# Fitting a minibinder to an acyl-CoA-binding protein

How do you cover a surface where greasy side chains, hydroxyl groups and charges of both signs lie side by side? Burying carbon is usually rewarding, but a polar group stripped of water needs a new partner. That is our problem on this mostly helical site of the acyl-CoA-binding protein from a Deltaproteobacteria bacterium.

Here is the target: MVLNDDFKSAAERVTQLPKRPPNDILLQLYALFKQSTVGDVTGDRPGFADFEGRAKFDAWNKLQGKSADEAKQEYISLVEKLEQDAAG

And here is our 90-residue starting binder: SEEEKEKLILYKKLKFFLQIHSDNPKQARAIVEVFAGLINGEPAKEVLKKLKGIDKKIKKQIKELIRNRKKYKNPKEIFKELVDVFLDNQ

Predicted structure:
Amino acid sequence: MVLNDDFKSAAERVTQLPKRPPNDILLQLYALFKQSTVGDVTGDRPGFADFEGRAKFDAWNKLQGKSADEAKQEYISLVEKLEQDAAG
Amino acid sequence: SEEEKEKLILYKKLKFFLQIHSDNPKQARAIVEVFAGLINGEPAKEVLKKLKGIDKKIKKQIKELIRNRKKYKNPKEIFKELVDVFLDNQ
């Protein structure tokens, strides 16, 4: 209950970050979000011309086996770190 | 104007949010277009057209939001409702 509320809050707060995070951090946020909401990635890696789709698939695939609760906590922690870095 | 600045900020924030969290570019664009239509006062009939080709579950919830638009007093409320609809369907 509290974890799901904290996770949704963190996702909403991403919109409040003052600067766009680097691409590797955006991929981490994406991957943790998908692992949190869907679980392990399924299907085939996108075709080689789909650079963004491949990067997203690869980032998500690295989290294979991570539980939804672990992924939610890591997502929250990453957002909190970004908020902390923006404050400093 | 300050109102137009707020609309633009929220529009960019919604695009950014969906860029991070969505696997479905067509659906993401439709949600952004619905937001723009609602905050600019477009008729419900025209806003509903923007949902063409979207998944049934999220489409139904957004249709209800469009039909109940009178409940939302400012662009921030519409922004929050669309973010909630997206998150609730993940």
């Amino acid at each position: 209950m509290v974890l799901n509320d904290d996770f949704k809050s963190a996702a909403e707060r991403v919109t409040q970050l003052p600067k766009r995070p680097p691409n590797d951090i955006l991929l981490q946020l994406y991957a943790l979000f998908k692992q949190s909401t869907v679980g392990d990635v399924t299907g085939d890696r996108p075709g080689f011309a789909d650079f963004e789709g491949r990067a997203k698939f690869d980032a998500w695939n690295k989290l294979q086996g991570k539980s939804a609760d672990e992924a939610k906590q890591e997502y929250i922690s990453l957002v909190e770190k970004l908020e902390q870095d923006a404050a400093g | 104007s300050e109102e137009e600045k707020e609309k633009l900020i929220l529009y960019k924030k919604l695009k950014f949010f969906l860029q991070i969290h969505s696997d479905n570019p067509k659906q993401a664009r439709a949600i952004v277009e619905v937001f723009a239509g609602l905050i600019n006062g477009e008729p419900a009939k025209e806003v509903l057209k923007k949902l063409k080709g979207i998944d049934k579950k999220i489409k139904k919830q957004i249709k209800e939001l469009i039909r109940n638009r009178k409940k939302y007093k400012n662009p921030k409320e519409i922004f929050k409702e669309l973010v909630d609809v997206f998150l609730d369907n993940q």

All structures and outcomes here are computed, with each verdict coming from a prediction rather than an experiment. We compare each candidate with the reference, the best design so far. Replacements are always in the binder.

## F86V+L87D

We begin on binder helix 5, where F86 and L87 rest against target F33, and L87 also meets target A11. This candidate ranks far worse, and no reliable complex emerges. Putting a carboxylate on a nonpolar patch is a plausible cause, though losing the ring may matter too.

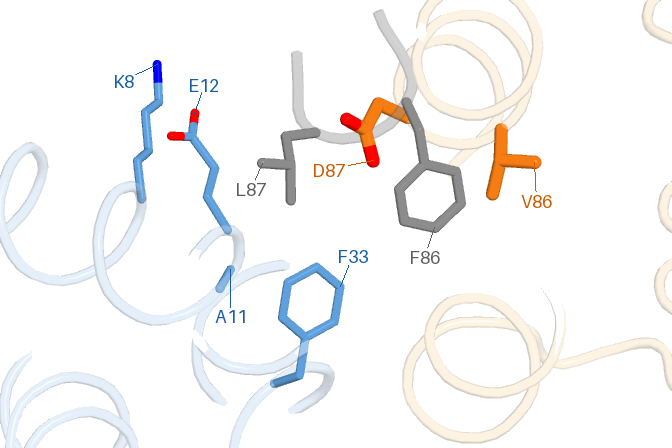
F86V+L87D near target K8, A11, E12 and F33, with old side chains gray, new ones orange and target residues blue. Each close-up shows one of several predicted models, with close polar atoms joined by dashes; the description keeps to bonds found in a majority of the models.

## Q19D+D23F

Binder Q19 makes a backbone hydrogen bond with target K56, while D23 hydrogen-bonds to target Y30 and pairs with target K34. The calculation strongly disfavors these replacements. D19 keeps the backbone bond, but F23 merely leans on Y30, so the lost polar partnerships may be the cost.

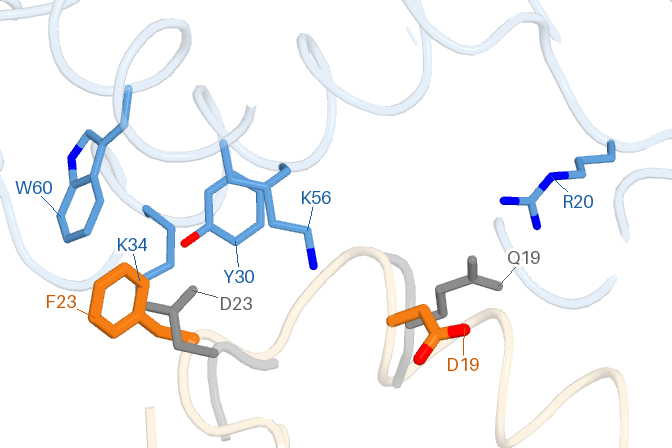
Q19D+D23F near target Y30, K34 and K56.

## F17R+L87R

Binder F17 covers target T15, and L87 covers target A11 and F33. The candidate is far inferior by the score and cannot be placed with confidence. Both replacements bring charge to hydrophobic contacts, which probably makes burial expensive.

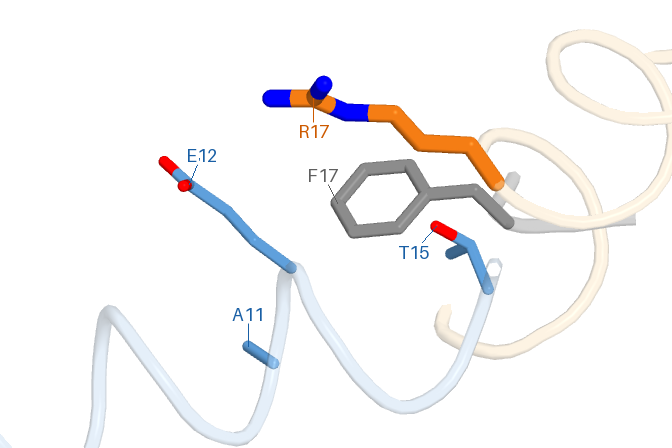
F17R near target A11, E12 and T15.

## F16M

On binder helix 1, F16 touches target V14, P21 and L26. Methionine is predicted to be beneficial and enters the reference. It lies against target V14 and R20, and binder K13 gains a hydrogen bond to the backbone of target T15. Perhaps removing the rigid ring lets the helix settle differently.

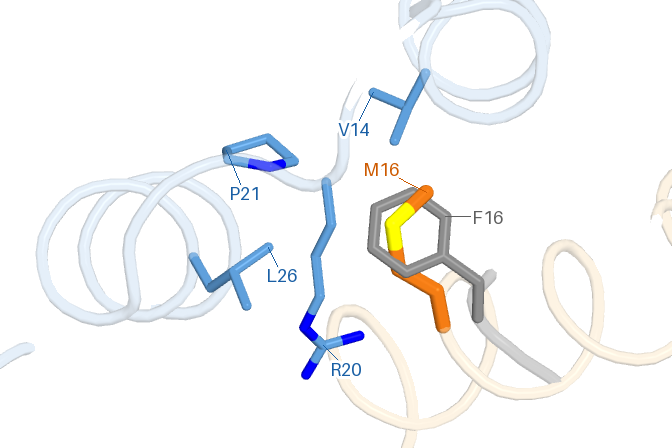
F16M among target V14, R20, P21 and L26.

## K13D+M16L+I20L+D23Q

Binder K13 and M16 hold the contacts we just saw, I20 meets target L26 and L29, and D23 engages target Y30 and K34. The combination ranks much worse. D13 loses the backbone bond, and Q23 keeps only a hydrogen bond to K34. Weaker polar anchoring could explain this, but both leucines also repack, so we cannot assign blame.

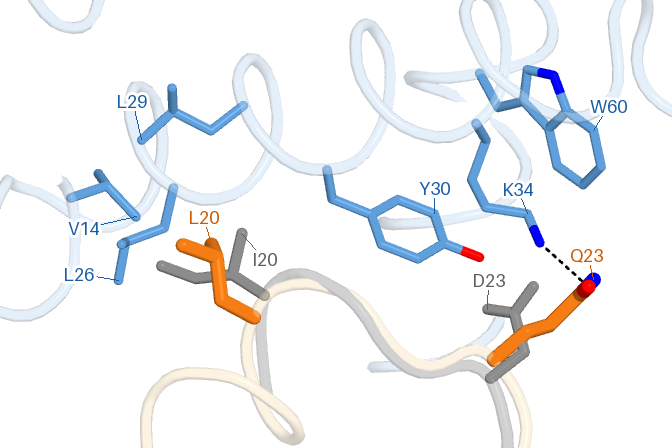
I20L+D23Q near target V14, L26, Y30 and K34.

## K13Q+L87I

Binder K13 bonds to the backbone of target T15, while L87 touches target K8, A11 and F33. The calculation favors this pair, and we carry both forward. Q13 now rests on T15, I87 retains K8 and F33, and binder F17 reaches A11. The gain may come from redistributed packing, with neither replacement tested alone.

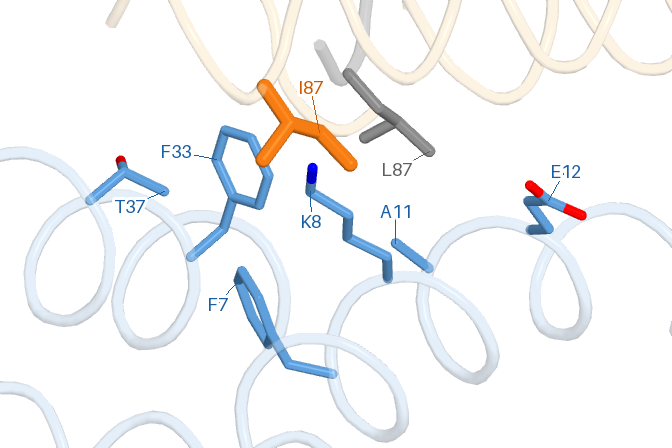
L87I near target K8, A11 and F33.

## D23N+D88E

Binder D23 and D88 form salt bridges with target K34 and K8, respectively. The pair is predicted to be neutral, so the reference stays. E88 keeps its bridge, whereas N23 loses its own but still hydrogen-bonds to target Y30. That suggests the tyrosine contact matters more than the charge.

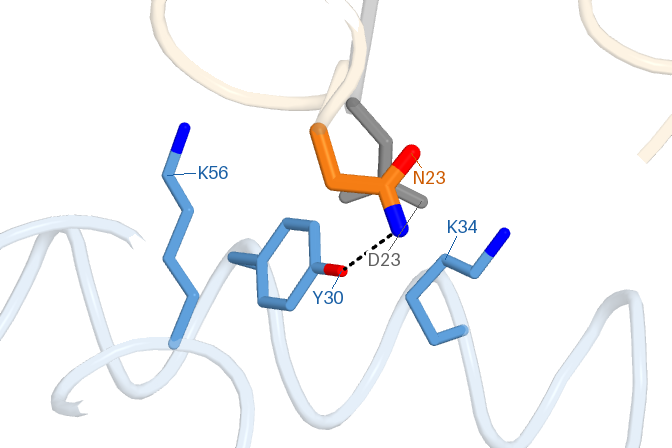
D23N near target Y30, K34 and K56.

## Q13Y+K80R

Binder Q13 sits on target T15, and K80 lies along target E12. This candidate ranks about level, and we set it aside. Y13 extends to target Q16 and R80 forms a salt bridge with E12, so added contacts need not bring a gain.

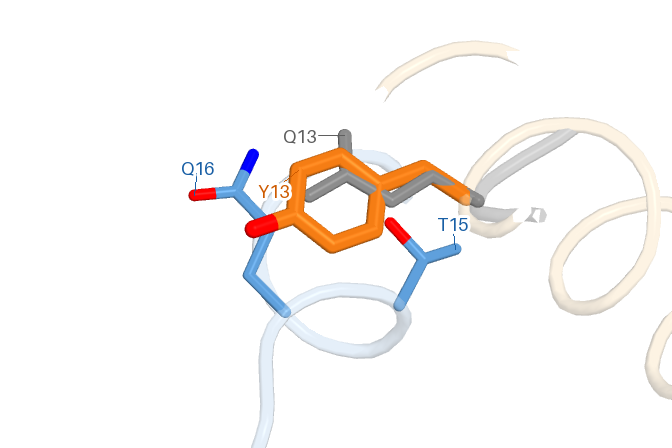
Q13Y beside target T15 and Q16.

## H21N+K80E

Binder H21 touches target F33 and hydrogen-bonds to target Y75, while K80 meets target E12. The replacements are predicted to be strongly deleterious. N21 keeps F33 but loses the hydrogen bond, and E80 sets one negative charge beside another. Either could account for the drop.

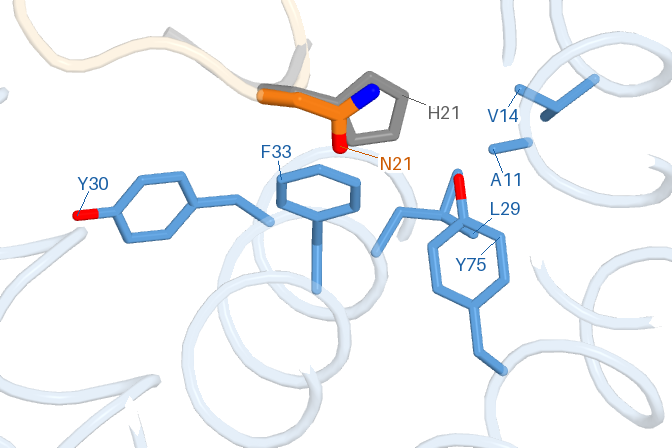
H21N near target V14, F33 and Y75.

## G53N+K80R+V83M+D84I

Binder G53 has no lasting target contact. Around target E12, binder K80 makes contact, V83 only grazes it, and D84 holds a like charge nearby. This candidate is superior by the score and becomes the reference.

R80 now pairs with E12, M83 packs against it, and I84 removes the neighboring acid, while N53 stays uninvolved. A more complementary setting for E12 is the likely explanation. Remember, though, that K80R brings no gain alongside Q13Y, so we cannot credit arginine alone.

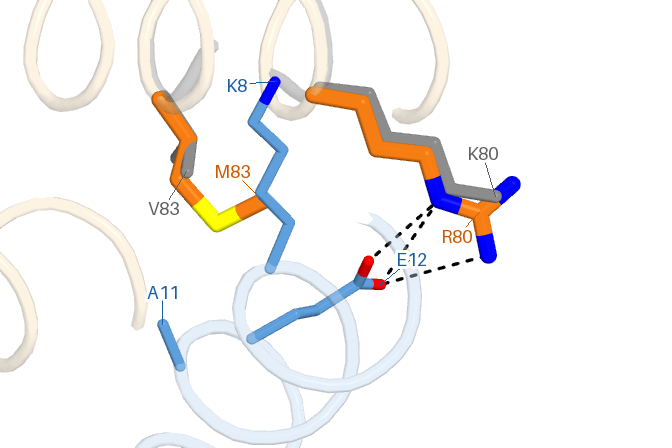
K80R+V83M near target K8, A11 and E12.

## Q19I+I20S+F79L+I84T

Binder Q19 hydrogen-bonds to target R20, I20 covers target V14 and L26, F79 meets target E12, and I84 brushes target K8. The calculation heavily disfavors this set. The R20 bond disappears, S20 reaches only L26, and L79 and T84 offer little contact. Smaller side chains probably leave the interface underfilled.

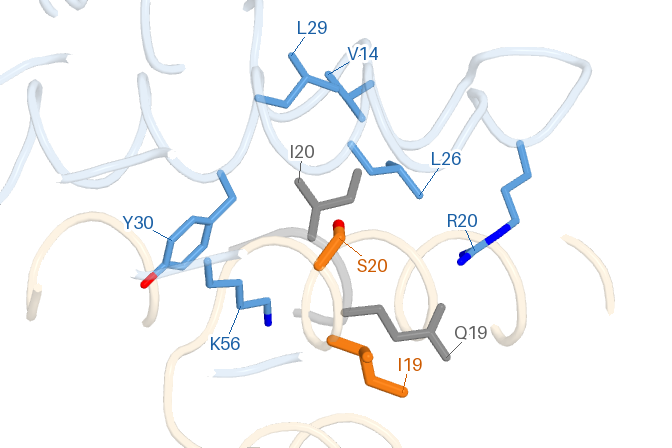
Q19I+I20S near target V14, R20, L26 and K56.

## Q13L+F17R+I20M+R80K

Binder Q13 and F17 share target T15, with F17 also on target A11. I20 covers target V14 and L26, and R80 pairs with target E12. The candidate ranks far worse, with no dependable arrangement to inspect. F17R is again a suspect, but again it has company.

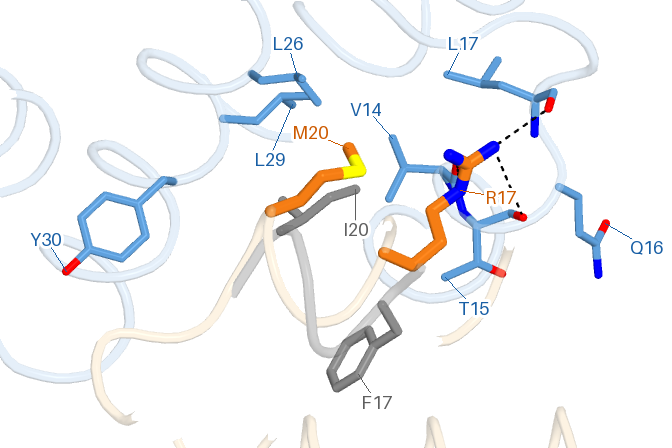
F17R+I20M near target V14, T15 and L26.

## M16V

In this reference, binder M16 rests only on target T15. Valine is predicted to be neutral, and we keep methionine. V16 makes the same contact, suggesting that a modest nonpolar group is enough here.

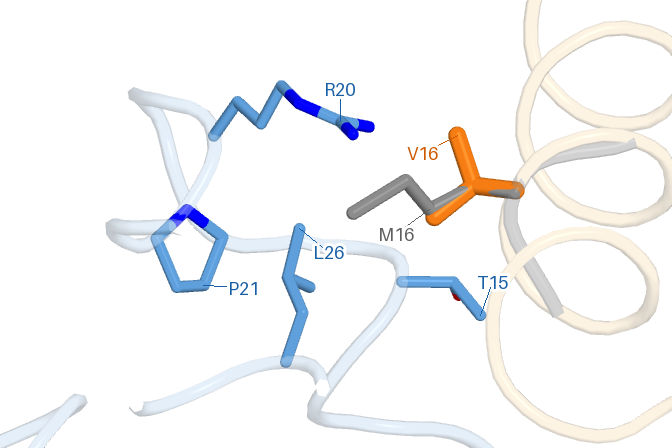
M16V near target T15, R20, P21 and L26.

## I20Y+M83R

Binder I20 fits against target V14 and L26, and M83 against target E12. The result is far inferior by the score. Yet Y20 keeps both partners, and R83 adds a salt bridge to E12 and a bond to the backbone of target K8. Binder F17 and R80 lose some packing, so the larger residues may displace their neighbors.

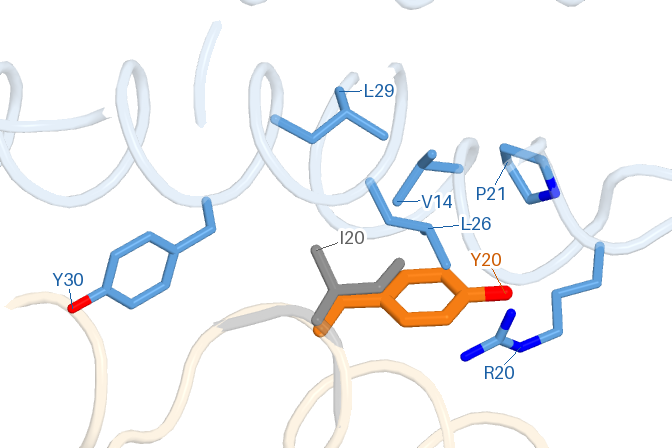
I20Y among target V14, L26 and L29.

## K76Y

Binder K76 only skims target E12 and Q16. Tyrosine ranks about the same and is not retained. It packs and hydrogen-bonds with E12, but binder R80 loses its hold on that residue, so we seem to trade one partner for another.

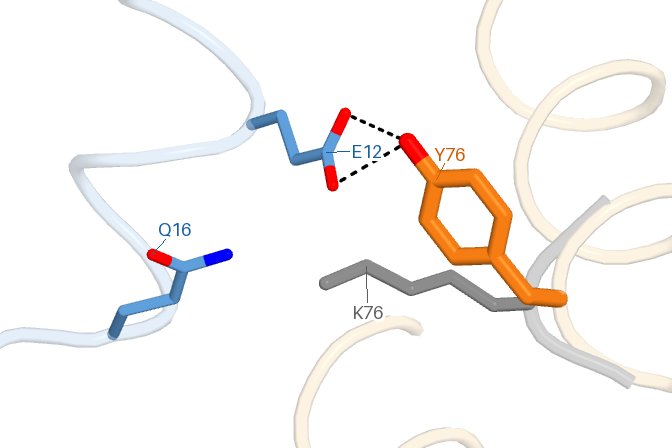
K76Y beside target E12 and Q16.

## F17N+D23E+I87F+D88G

Binder F17 covers target A11 and T15, and D23 engages target Y30 and K34. I87 meets target K8 and F33, while D88 pairs with that same lysine. The set is predicted to be highly deleterious, and its placement is uncertain. Losing the F17 ring, crowding position 87 or putting glycine in a helix could each contribute.

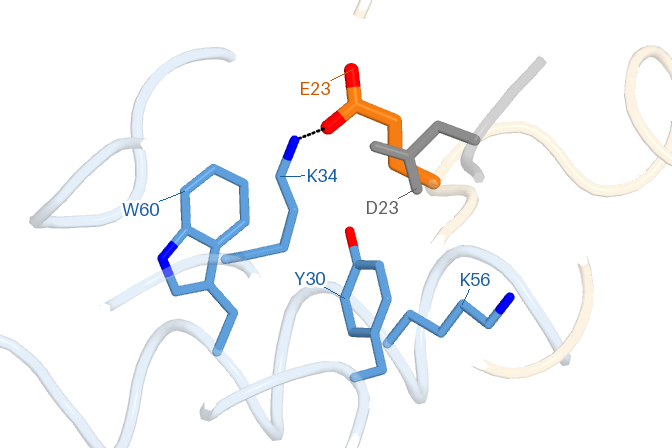
D23E near target Y30, K34, K56 and W60.

## D23E

Now we change only binder D23, the partner of target Y30 and K34. The calculation is indifferent, and aspartate stays. E23 preserves the hydrogen bond and salt bridge, which points to the other replacements as the source of the preceding drop.

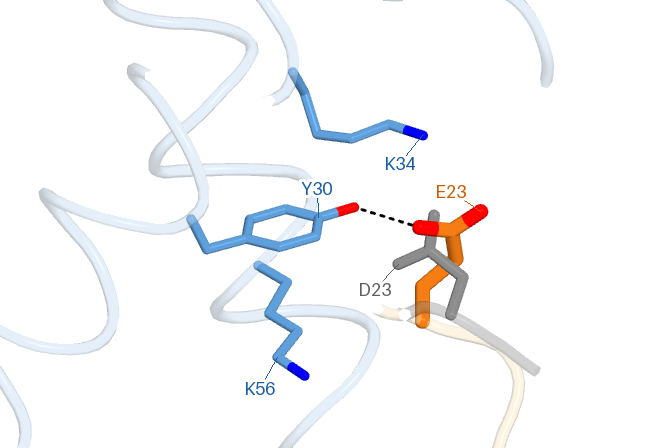
D23E near target Y30, K34 and K56.

## What this target asks of a binder

The best design overall carries K13Q+F16M+G53N+K80R+V83M+D84I+L87I. It ranks far better than the start, and its interface is predicted with confidence.

Its sequence is: SEEEKEKLILYKQLKMFLQIHSDNPKQARAIVEVFAGLINGEPAKEVLKKLKNIDKKIKKQIKELIRNRKKYKNPKEIFRELMIVFIDNQ

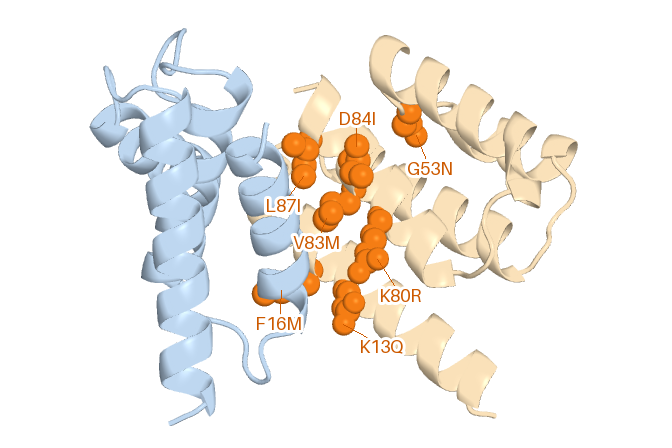
The final complex, with the target pale blue, the binder pale orange and side chains that differ from the start as orange spheres.

So what do the predictions favor? They favor a hydrophobic center, with binder F17 on target A11 and T15, I20 on target V14 and L26, and F86 and I87 on target F33. At binder position 16, methionine is preferred to phenylalanine, and valine later does about as well as methionine.

Around that center, they favor matched polar groups: binder H21 for target Y75, a hydrogen-bonding D, E or N at 23 for target Y30, and an acid at 88 for target K8. Target E12 appears best served by a positive residue at binder 80, with nonpolar neighbors at 83 and 84.

The changes to avoid are charge at binder 17 or 87, serine or tyrosine at 20, an acid at 80, and loss of the hydrogen bonds to the target's tyrosines. These warnings come from combined replacements, so each remains an inference about predicted binding.